The target was a chorismate mutase from Variovorax, an enzyme that converts chorismate to prephenate. The site lay across several helices and an adjoining loop, a surface that mixes hydrophobic side chains with charged ones.

Target sequence: MQPPSSFYALDSRTVSASPDQALARLNALHDQLDGIDERLLHALRQRLDCSTRIGLHKRKHGMSLLEPWRMDRVQRLASAFAADHGIHGGFLQALYSLIIDEACRLELEVMKTSCDSGSK

The binder was a 76-residue minibinder with two helices, and it started as: DVEQLRRQIEQSKDEHDAFMRAKEQEIEEAARNGHGGGSEEEIAEAEEHLRQFREKMMRLFAYNERELAEEERRQQ

Computed backbone of the complex, before any changes:
């Protein structure tokens, strides 16, 4: 017969530093990383969805397709964030370059798709 | 339509030219006002960032022009 569970609150995790405990800790960290990756991917999706809405807005109002002041602001934000948080600046520059490329593609694609409705 | 898309791309080119002039002037003024060595590294970094930005914008404009030409062909 085993003692109450509160007595076992001094569980094997605090008493044993075995290879099995190290593996269990690693797996827990991977679970943390998985959760972070999910939030990252959803944020990226939301950003790209916003780019689509921006493209539709630009089409509706005849606005400039590329916005150099906005693009410069975003690139400078990424560089400052990298410096502030010890992230390699070249990494964030490359990351945001890819994000901006896809955003521009989506904006143009939305505008091209809408053009066929006006060809009559 | 294709003509509207062409105008929007041309507006972007005009804005890019104005942006480049403003940034080049900003760098020139910083160089004149700096008078010392400490700001030389900041100026060189700003010039390199602007050079890379110009290169990226030229690639984006080239992509836009290619896609516009393709759309014009589709609506022949």
């Amino acid at each position: 017969m085993q003692p109450p569970s509160s007595f076992y609150a001094l569980d094997s995790r605090t008493v044993s530093a075995s290879p099995d405990q190290a593996l269990a800790r690693l797996n827990a960290l991977h679970d943390q990383l998985d959760g972070i990756d999910e939030r990252l991917l959803h944020a990226l999706r939301q950003r790209l969805d916003c780019s689509t809405r921006i493209g539709l807005h630009k089409r509706k109002h005849g606005m400039s397709l590329l916005e150099p002041w906005r693009m410069d602001r975003v690139q400078r934000l990424a560089s400052a964030f990298a410096a502030d948080h010890g992230i390699h600046g070249g990494f964030l520059q490359a990351l945001y370059s890819l994000i901006i490329d896809e955003a521009c593609r989506l904006e143009l694609e939305v505008m091209k798709t809408s053009c066929d409705s006006g060809s009559k | 339509d294709v003509e509207q898309l062409r105008r929007q791309i041309e507006q972007s080119k005009d804005e890019h030219d104005a942006f480049m002039r403003a940034k080049e002037q900003e760098i020139e003024e910083a160089a004149r006002n700096g008078h010392g060595g400490g700001s030389e590294e900041e100026i060189a970094e700003a010039e390199e960032h602007l050079r890379q930005f110009r290169e990226k914008m030229m690639r984006l404009f080239a992509y836009n022009e290619r896609e516009l030409a393709e759309e014009e062909r589709r609506q022949q």

All the structures and binding effects described here were computed by a prediction model, and none was measured in a lab. Each variant was made from, and compared with, the best design so far, called the parent sequence.

The first variant was Q8D/L60M. The binder's Gln8 had hydrogen-bonded to the backbone of target Lys58, Met63 and Leu65, while Leu60 rested against target Met71 and Cys104. The pair was predicted to weaken binding. Met60 added target Leu66, but Asp8 touched only Met111, and the binder's Gln4 lost its bond to the backbone of target Arg59. Aspartate's shorter side chain cannot donate hydrogen bonds, which probably suited this stretch of backbone poorly.

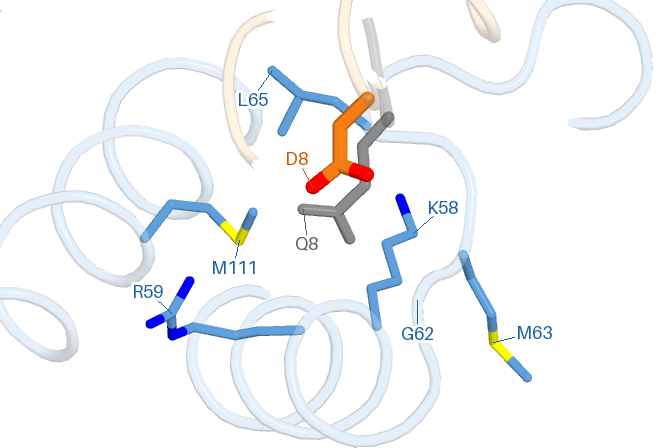
Q8D, with the old side chain in gray, the new one in orange, and target residues including Lys58, Met63 and Met111 in blue. Dashes in these pictures mark polar contacts in a single prediction; the text goes by what most predictions agree on, which may be fewer bonds.

In F53R/R74H, the binder's Phe53 had lain against target Pro68, Met71 and Asp72, and Arg74 had sat near the like-charged target Lys112. The modelled interface deteriorated. Arg53 bonded to the Met71 backbone but left Pro68, and His74 made no lasting contact. Losing the aromatic ring may have cost more than easing the repulsion returned.

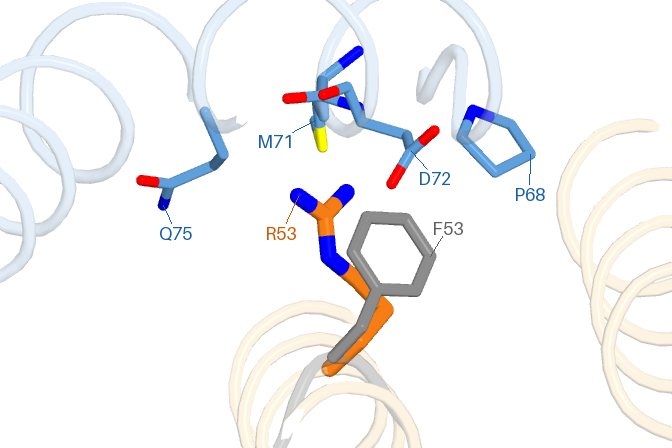
F53R beside target Pro68, Met71, Asp72 and Gln75.

A18I/H49Y changed the binder's Ala18, which had no regular partner on the target, and His49, which only grazed target Ser79. This variant was expected to enhance affinity, and it became the parent sequence. Tyr49 hydrogen-bonded to target Asp72 and leaned on Arg76, while the binder's Leu60 picked up target Leu66. Ile18 stayed out of contact, so the tyrosine's longer reach is the likelier explanation, although the mutations were not tested separately.

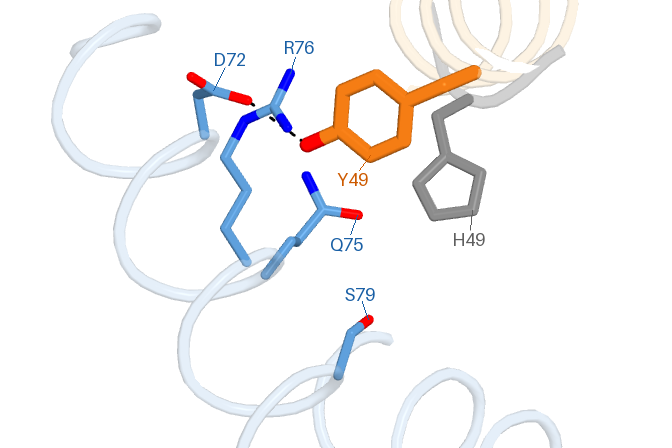
H49Y with target Asp72, Gln75, Arg76 and Ser79.

F19M/Y49V replaced that tyrosine along with the binder's Phe19, which had nestled against target Pro68, Trp69 and Asp72. The change was predicted to destabilize the complex severely. Met19 kept the same neighbors, but Val49 no longer reached the target. The lost bond to Asp72 and the exchange of a flat ring for a flexible chain could both have contributed.

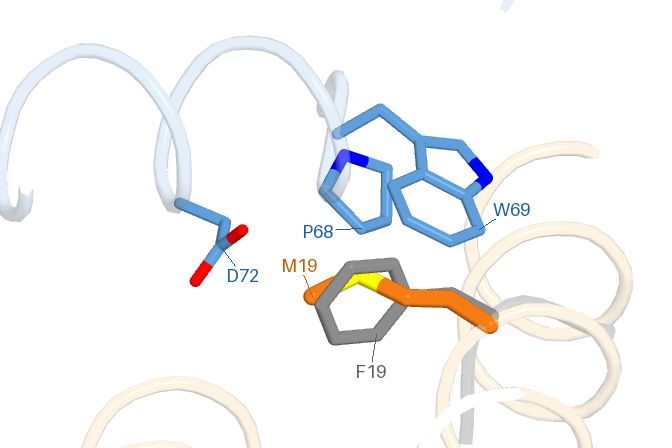
F19M against target Pro68, Trp69 and Asp72.

Q8L/Q11S altered two binder glutamines: Gln8, with its backbone bonds, and Gln11, which had bonded to the backbone of target Ser64. Predicted binding weakened. Ser11 still hydrogen-bonded to Ser64, whereas Leu8 touched target Gly62, Met63 and Met111 without any such bond. Hydrophobic contact seemed a poor substitute for the glutamine amide.

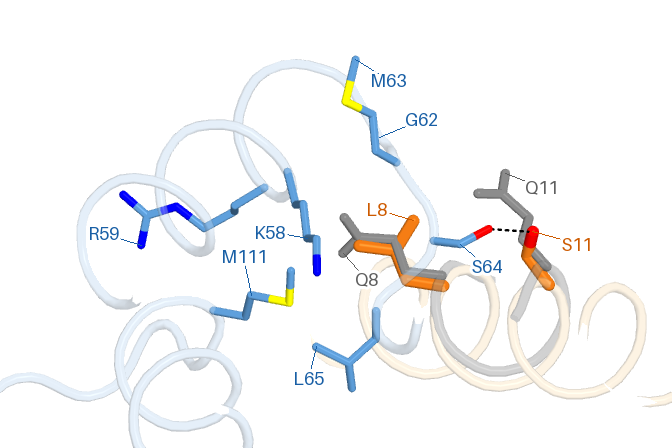
Q8L/Q11S among target residues including Gly62, Met63, Ser64 and Met111.

Q8D/L60Y again changed the binder's Gln8, together with Leu60, then seated among target Leu66, Met71 and Cys104. The modelled interface deteriorated sharply. Asp8 gave up the backbone bonds, and so did the binder's Gln4. Tyr60 reached target Ile100 and bonded to Asp101 but left Leu66, so a bulky ring there may have compounded the loss at the loop.

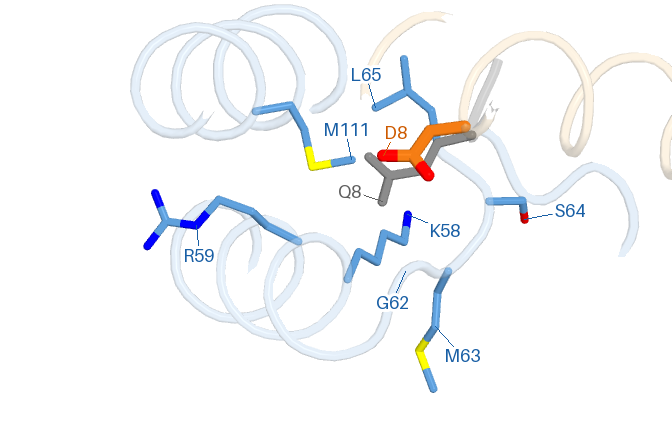
Q8D with target residues including Lys58, Arg59, Met63 and Met111.

Next came L5W/R74D. The binder's Leu5 had touched target Leu108 and Met111, and Arg74 still lay near target Lys112. Expected affinity was essentially unchanged, and the parent sequence was kept. Trp5 extended to target Lys112 and Cys115, while Asp74 found no partner. The contacts alone do not explain why more packing and less repulsion brought no gain.

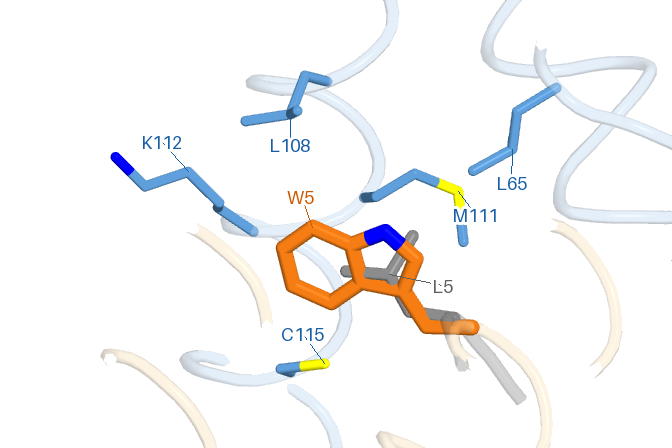
L5W near target Leu108, Met111, Lys112 and Cys115.

E15Q/L60F paired another change to the binder's Leu60 with one to Glu15, which had bonded to target Ser64 and touched Pro68. Together they were expected to reduce affinity. Gln15 kept Pro68 but lost the hydrogen bond, and Phe60 added target Ile100 and Asp101 to leucine's contacts. Ser64 may prefer a carboxylate partner, or the larger ring may have fitted less comfortably.

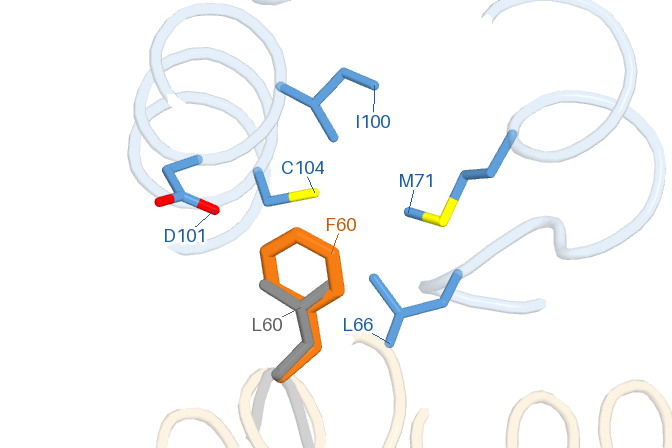
L60F among target Leu66, Met71, Ile100, Asp101 and Cys104.

Before Y63F/N64P, the binder's Tyr63 had rested on target Arg105 and Leu108, and Asn64 on target Leu65. The variant was predicted to weaken binding greatly. Phe63 retained only Leu108, Pro64 touched Leu65 and Leu108, and the binder's Leu5 and Gln8 shed contacts. Proline lacks the backbone NH that a helix relies on, so distortion of the second helix is a plausible cause.

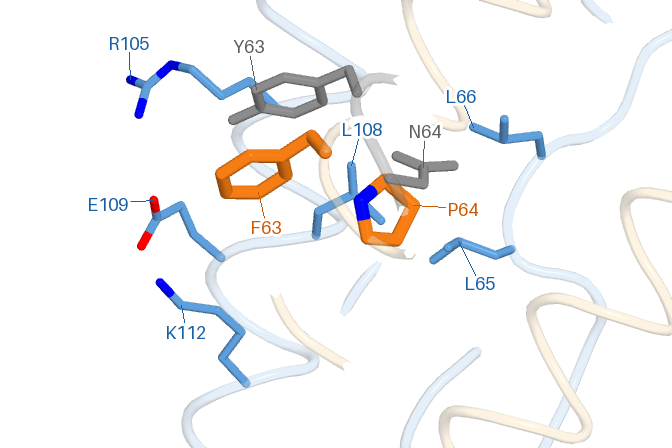
Y63F/N64P facing target residues including Leu65, Arg105 and Leu108.

Q8Y/I9L replaced the binder's backbone-bonding Gln8 and its neighbor Ile9, which had just brushed target Leu65. The mutations were predicted to destabilize the complex. Both new residues settled against Leu65, and Tyr8 also met Gly62, but the hydrogen bonds from binder positions 4 and 8 disappeared. Once more, packing apparently could not replace them.

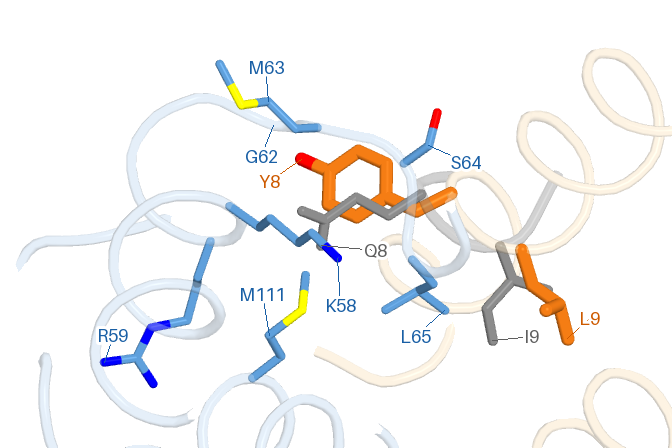
Q8Y/I9L alongside target residues including Gly62, Met63 and Leu65.

In Q11E/Y49N, the binder's Gln11 had bonded to the target's Ser64 backbone, and Tyr49 had engaged target Asp72 and Arg76. The modelled interface deteriorated. Glu11 stayed against Ser64 without the bond, perhaps because a carboxylate has no hydrogen to donate. Asn49 had no consistent contact and, like valine, was probably too short.

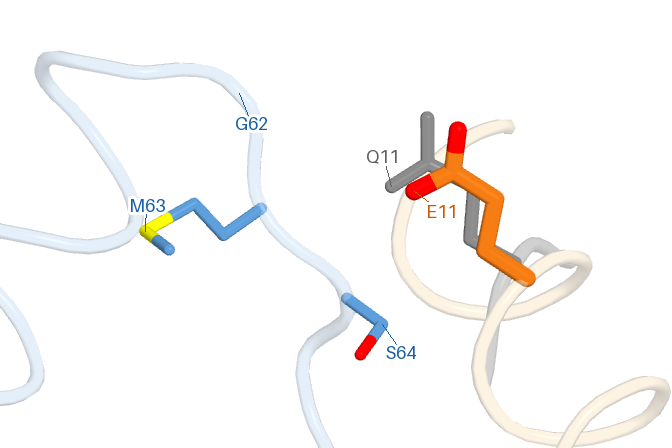
Q11E next to target Gly62, Met63 and Ser64.

L5Q/F19L changed the binder's Leu5, from its place on target Leu108 and Met111, and Phe19, beside target Pro68, Trp69 and Asp72. This was expected to reduce affinity substantially. Leu19 kept the ring's partners, but Gln5 merely skimmed target Leu65, and the binder's Gln4 and Gln8 lost backbone bonds. A hydrophobic residue at position 5 may steady that end of the helix, though the missing ring could also have mattered.

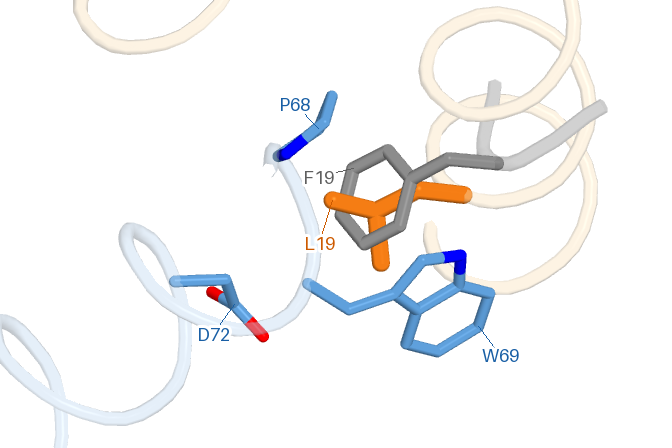
F19L with target Pro68, Trp69 and Asp72.

Q4D/Y63E put acids in place of the binder's Gln4, bonded to the target's Arg59 backbone, and Tyr63, lying on target Arg105 and Leu108. Binding was predicted to weaken. Neither new residue held on to the target. Aspartate probably could not reproduce the amide's bond, and glutamate offered little surface for a leucine to pack against.

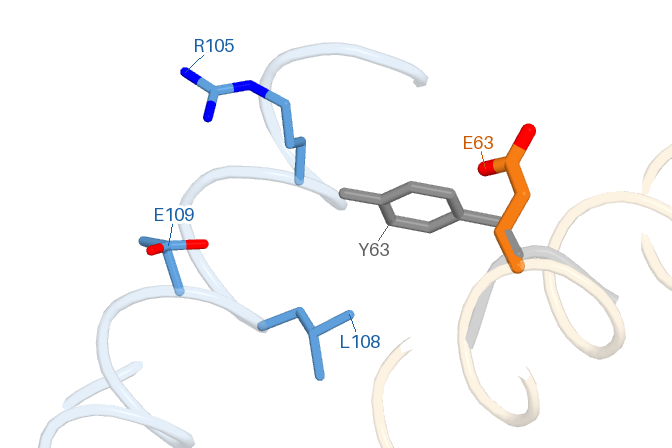
Y63E near target Arg105, Leu108 and Glu109.

With E15Y/E71Q, the binder residues involved were Glu15, partner of target Ser64 and Pro68, and Glu71, in marginal contact with target Lys112. The pair was predicted to destabilize the complex strongly. Neither replacement made a lasting contact, and the binder's Gln8, Ala22 and Tyr63 all lost some packing. Such scattered losses suggest that the bulky tyrosine shifted how the binder sat.

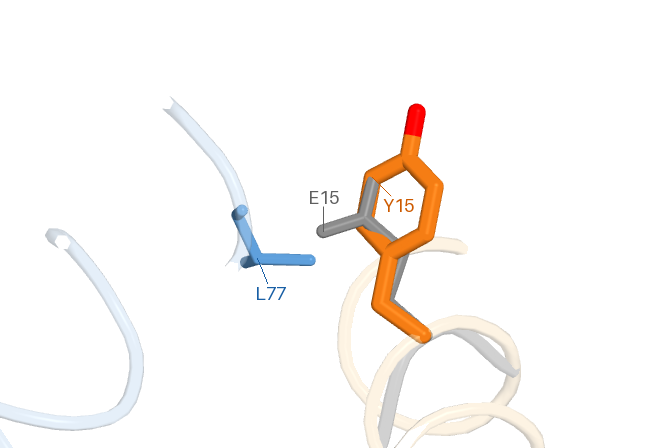
E15Y, with the old binder laid onto the new pose and target Leu77 drawn.

F19Y/Y63F added a hydroxyl to the binder ring on target Pro68, Trp69 and Asp72, and removed one from the ring on target Arg105 and Leu108. The modelled interface deteriorated badly. Both rings kept their partners, and Tyr19 even bonded to Asp72. However, the binder's Lys23 lost its salt bridge to Asp72, Ala22 left target Trp69, and Gln11 lost its bond to target Ser64. The new hydroxyl may have disturbed its surroundings, but an effect of Y63F cannot be excluded.

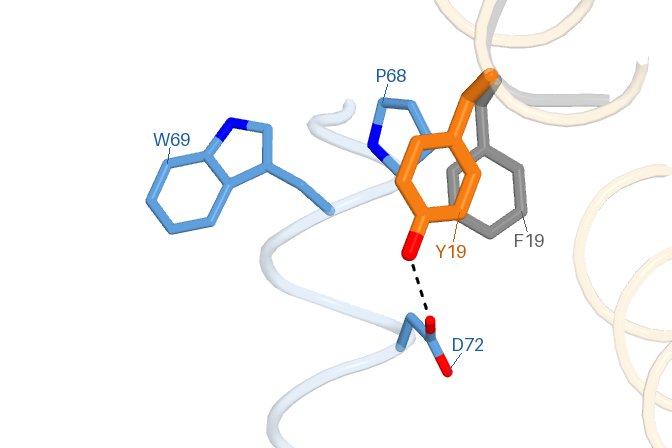
F19Y beside target Pro68, Trp69 and Asp72.

E15D/K56H shortened the binder's acid at target Ser64 and Pro68 and replaced Lys56, which had bonded to target Ser97, touched Ile100 and formed a salt bridge with Asp101. The variant was predicted to strengthen binding and became the parent sequence. Asp15 kept its partners and added target Trp69, while His56 lay against Ser97 and Ile100 and hydrogen-bonded to Asp101. Less flexible side chains may have made similar contacts at a lower entropic cost, although neither mutation can be credited alone.

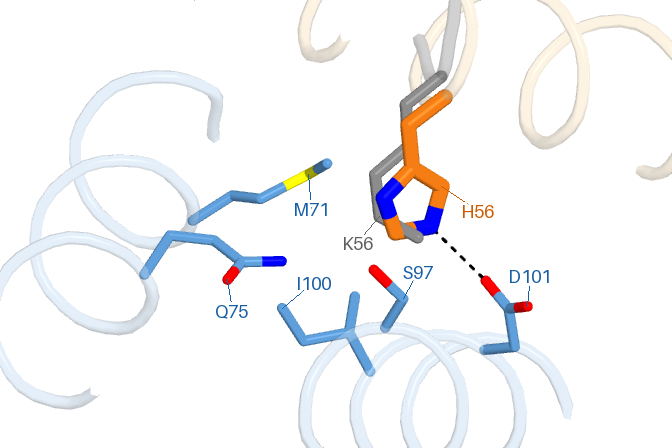
K56H with target residues including Ser97, Ile100 and Asp101.

D1S/N64Q changed the binder's Asp1, which had grazed target Cys115, and Asn64, in faint contact with target Leu65, Leu66 and Leu108. Predicted binding stayed about level, so neither mutation was kept. Gln64 settled against Leu66, and Ser1 remained at the fringe of the interface. These changes were probably too peripheral to matter.

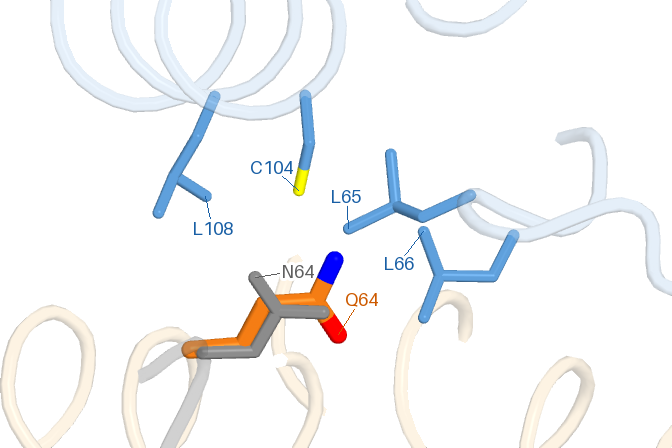
N64Q among target Leu65, Leu66, Cys104 and Leu108.

The best design overall carried E15D/A18I/H49Y/K56H. Its interface was modelled with confidence, and it was predicted to bind far better than the starting design.

Final sequence: DVEQLRRQIEQSKDDHDIFMRAKEQEIEEAARNGHGGGSEEEIAEAEEYLRQFREHMMRLFAYNERELAEEERRQQ

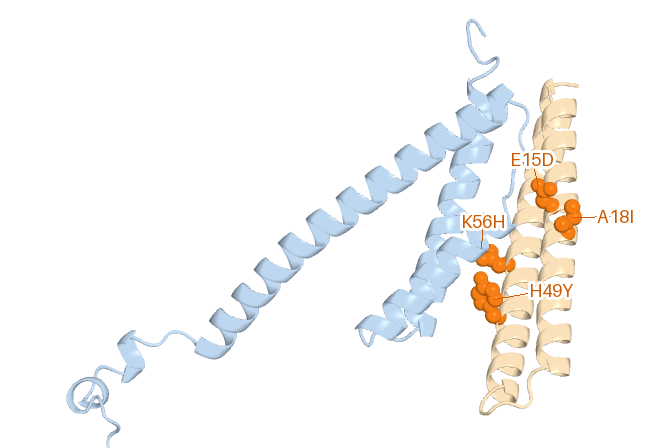
The whole final complex, with the target in pale blue, the binder in pale orange and the side chains that differ from the start as orange spheres.

Against this target, the predictions favored a first helix that offered hydrogen bonds to the stretch from Lys58 to Leu65. That meant glutamine at binder positions 4 and 8, probably also at 11, and an acid at 15 for target Ser64, with aspartate in the best design. Beside these, they favored a hydrophobic residue at position 5 for target Leu108 and phenylalanine at 19 for target Pro68 and Trp69.

On the binder's second helix, the predictions favored Tyr49 reaching target Asp72, His56 meeting target Asp101, and Tyr63 lying on target Arg105 and Leu108. The binder's Phe53, Met57, Leu60 and Phe61 covered the hydrophobic patch around target Leu66 and Met71, and Glu67 paired with target Lys112, though positions 57, 61 and 67 were never varied.

Because the mutations came in pairs, advice on any single position is an inference. Still, the predictions argued against replacing the binder's Gln8 or Phe19, shortening Tyr49, putting a large ring at 15 or 60, placing a charge at 53 or 63, or introducing proline into the second helix. Extra contacts often brought no predicted benefit, particularly when hydrogen bonds to the target's loop were lost along the way.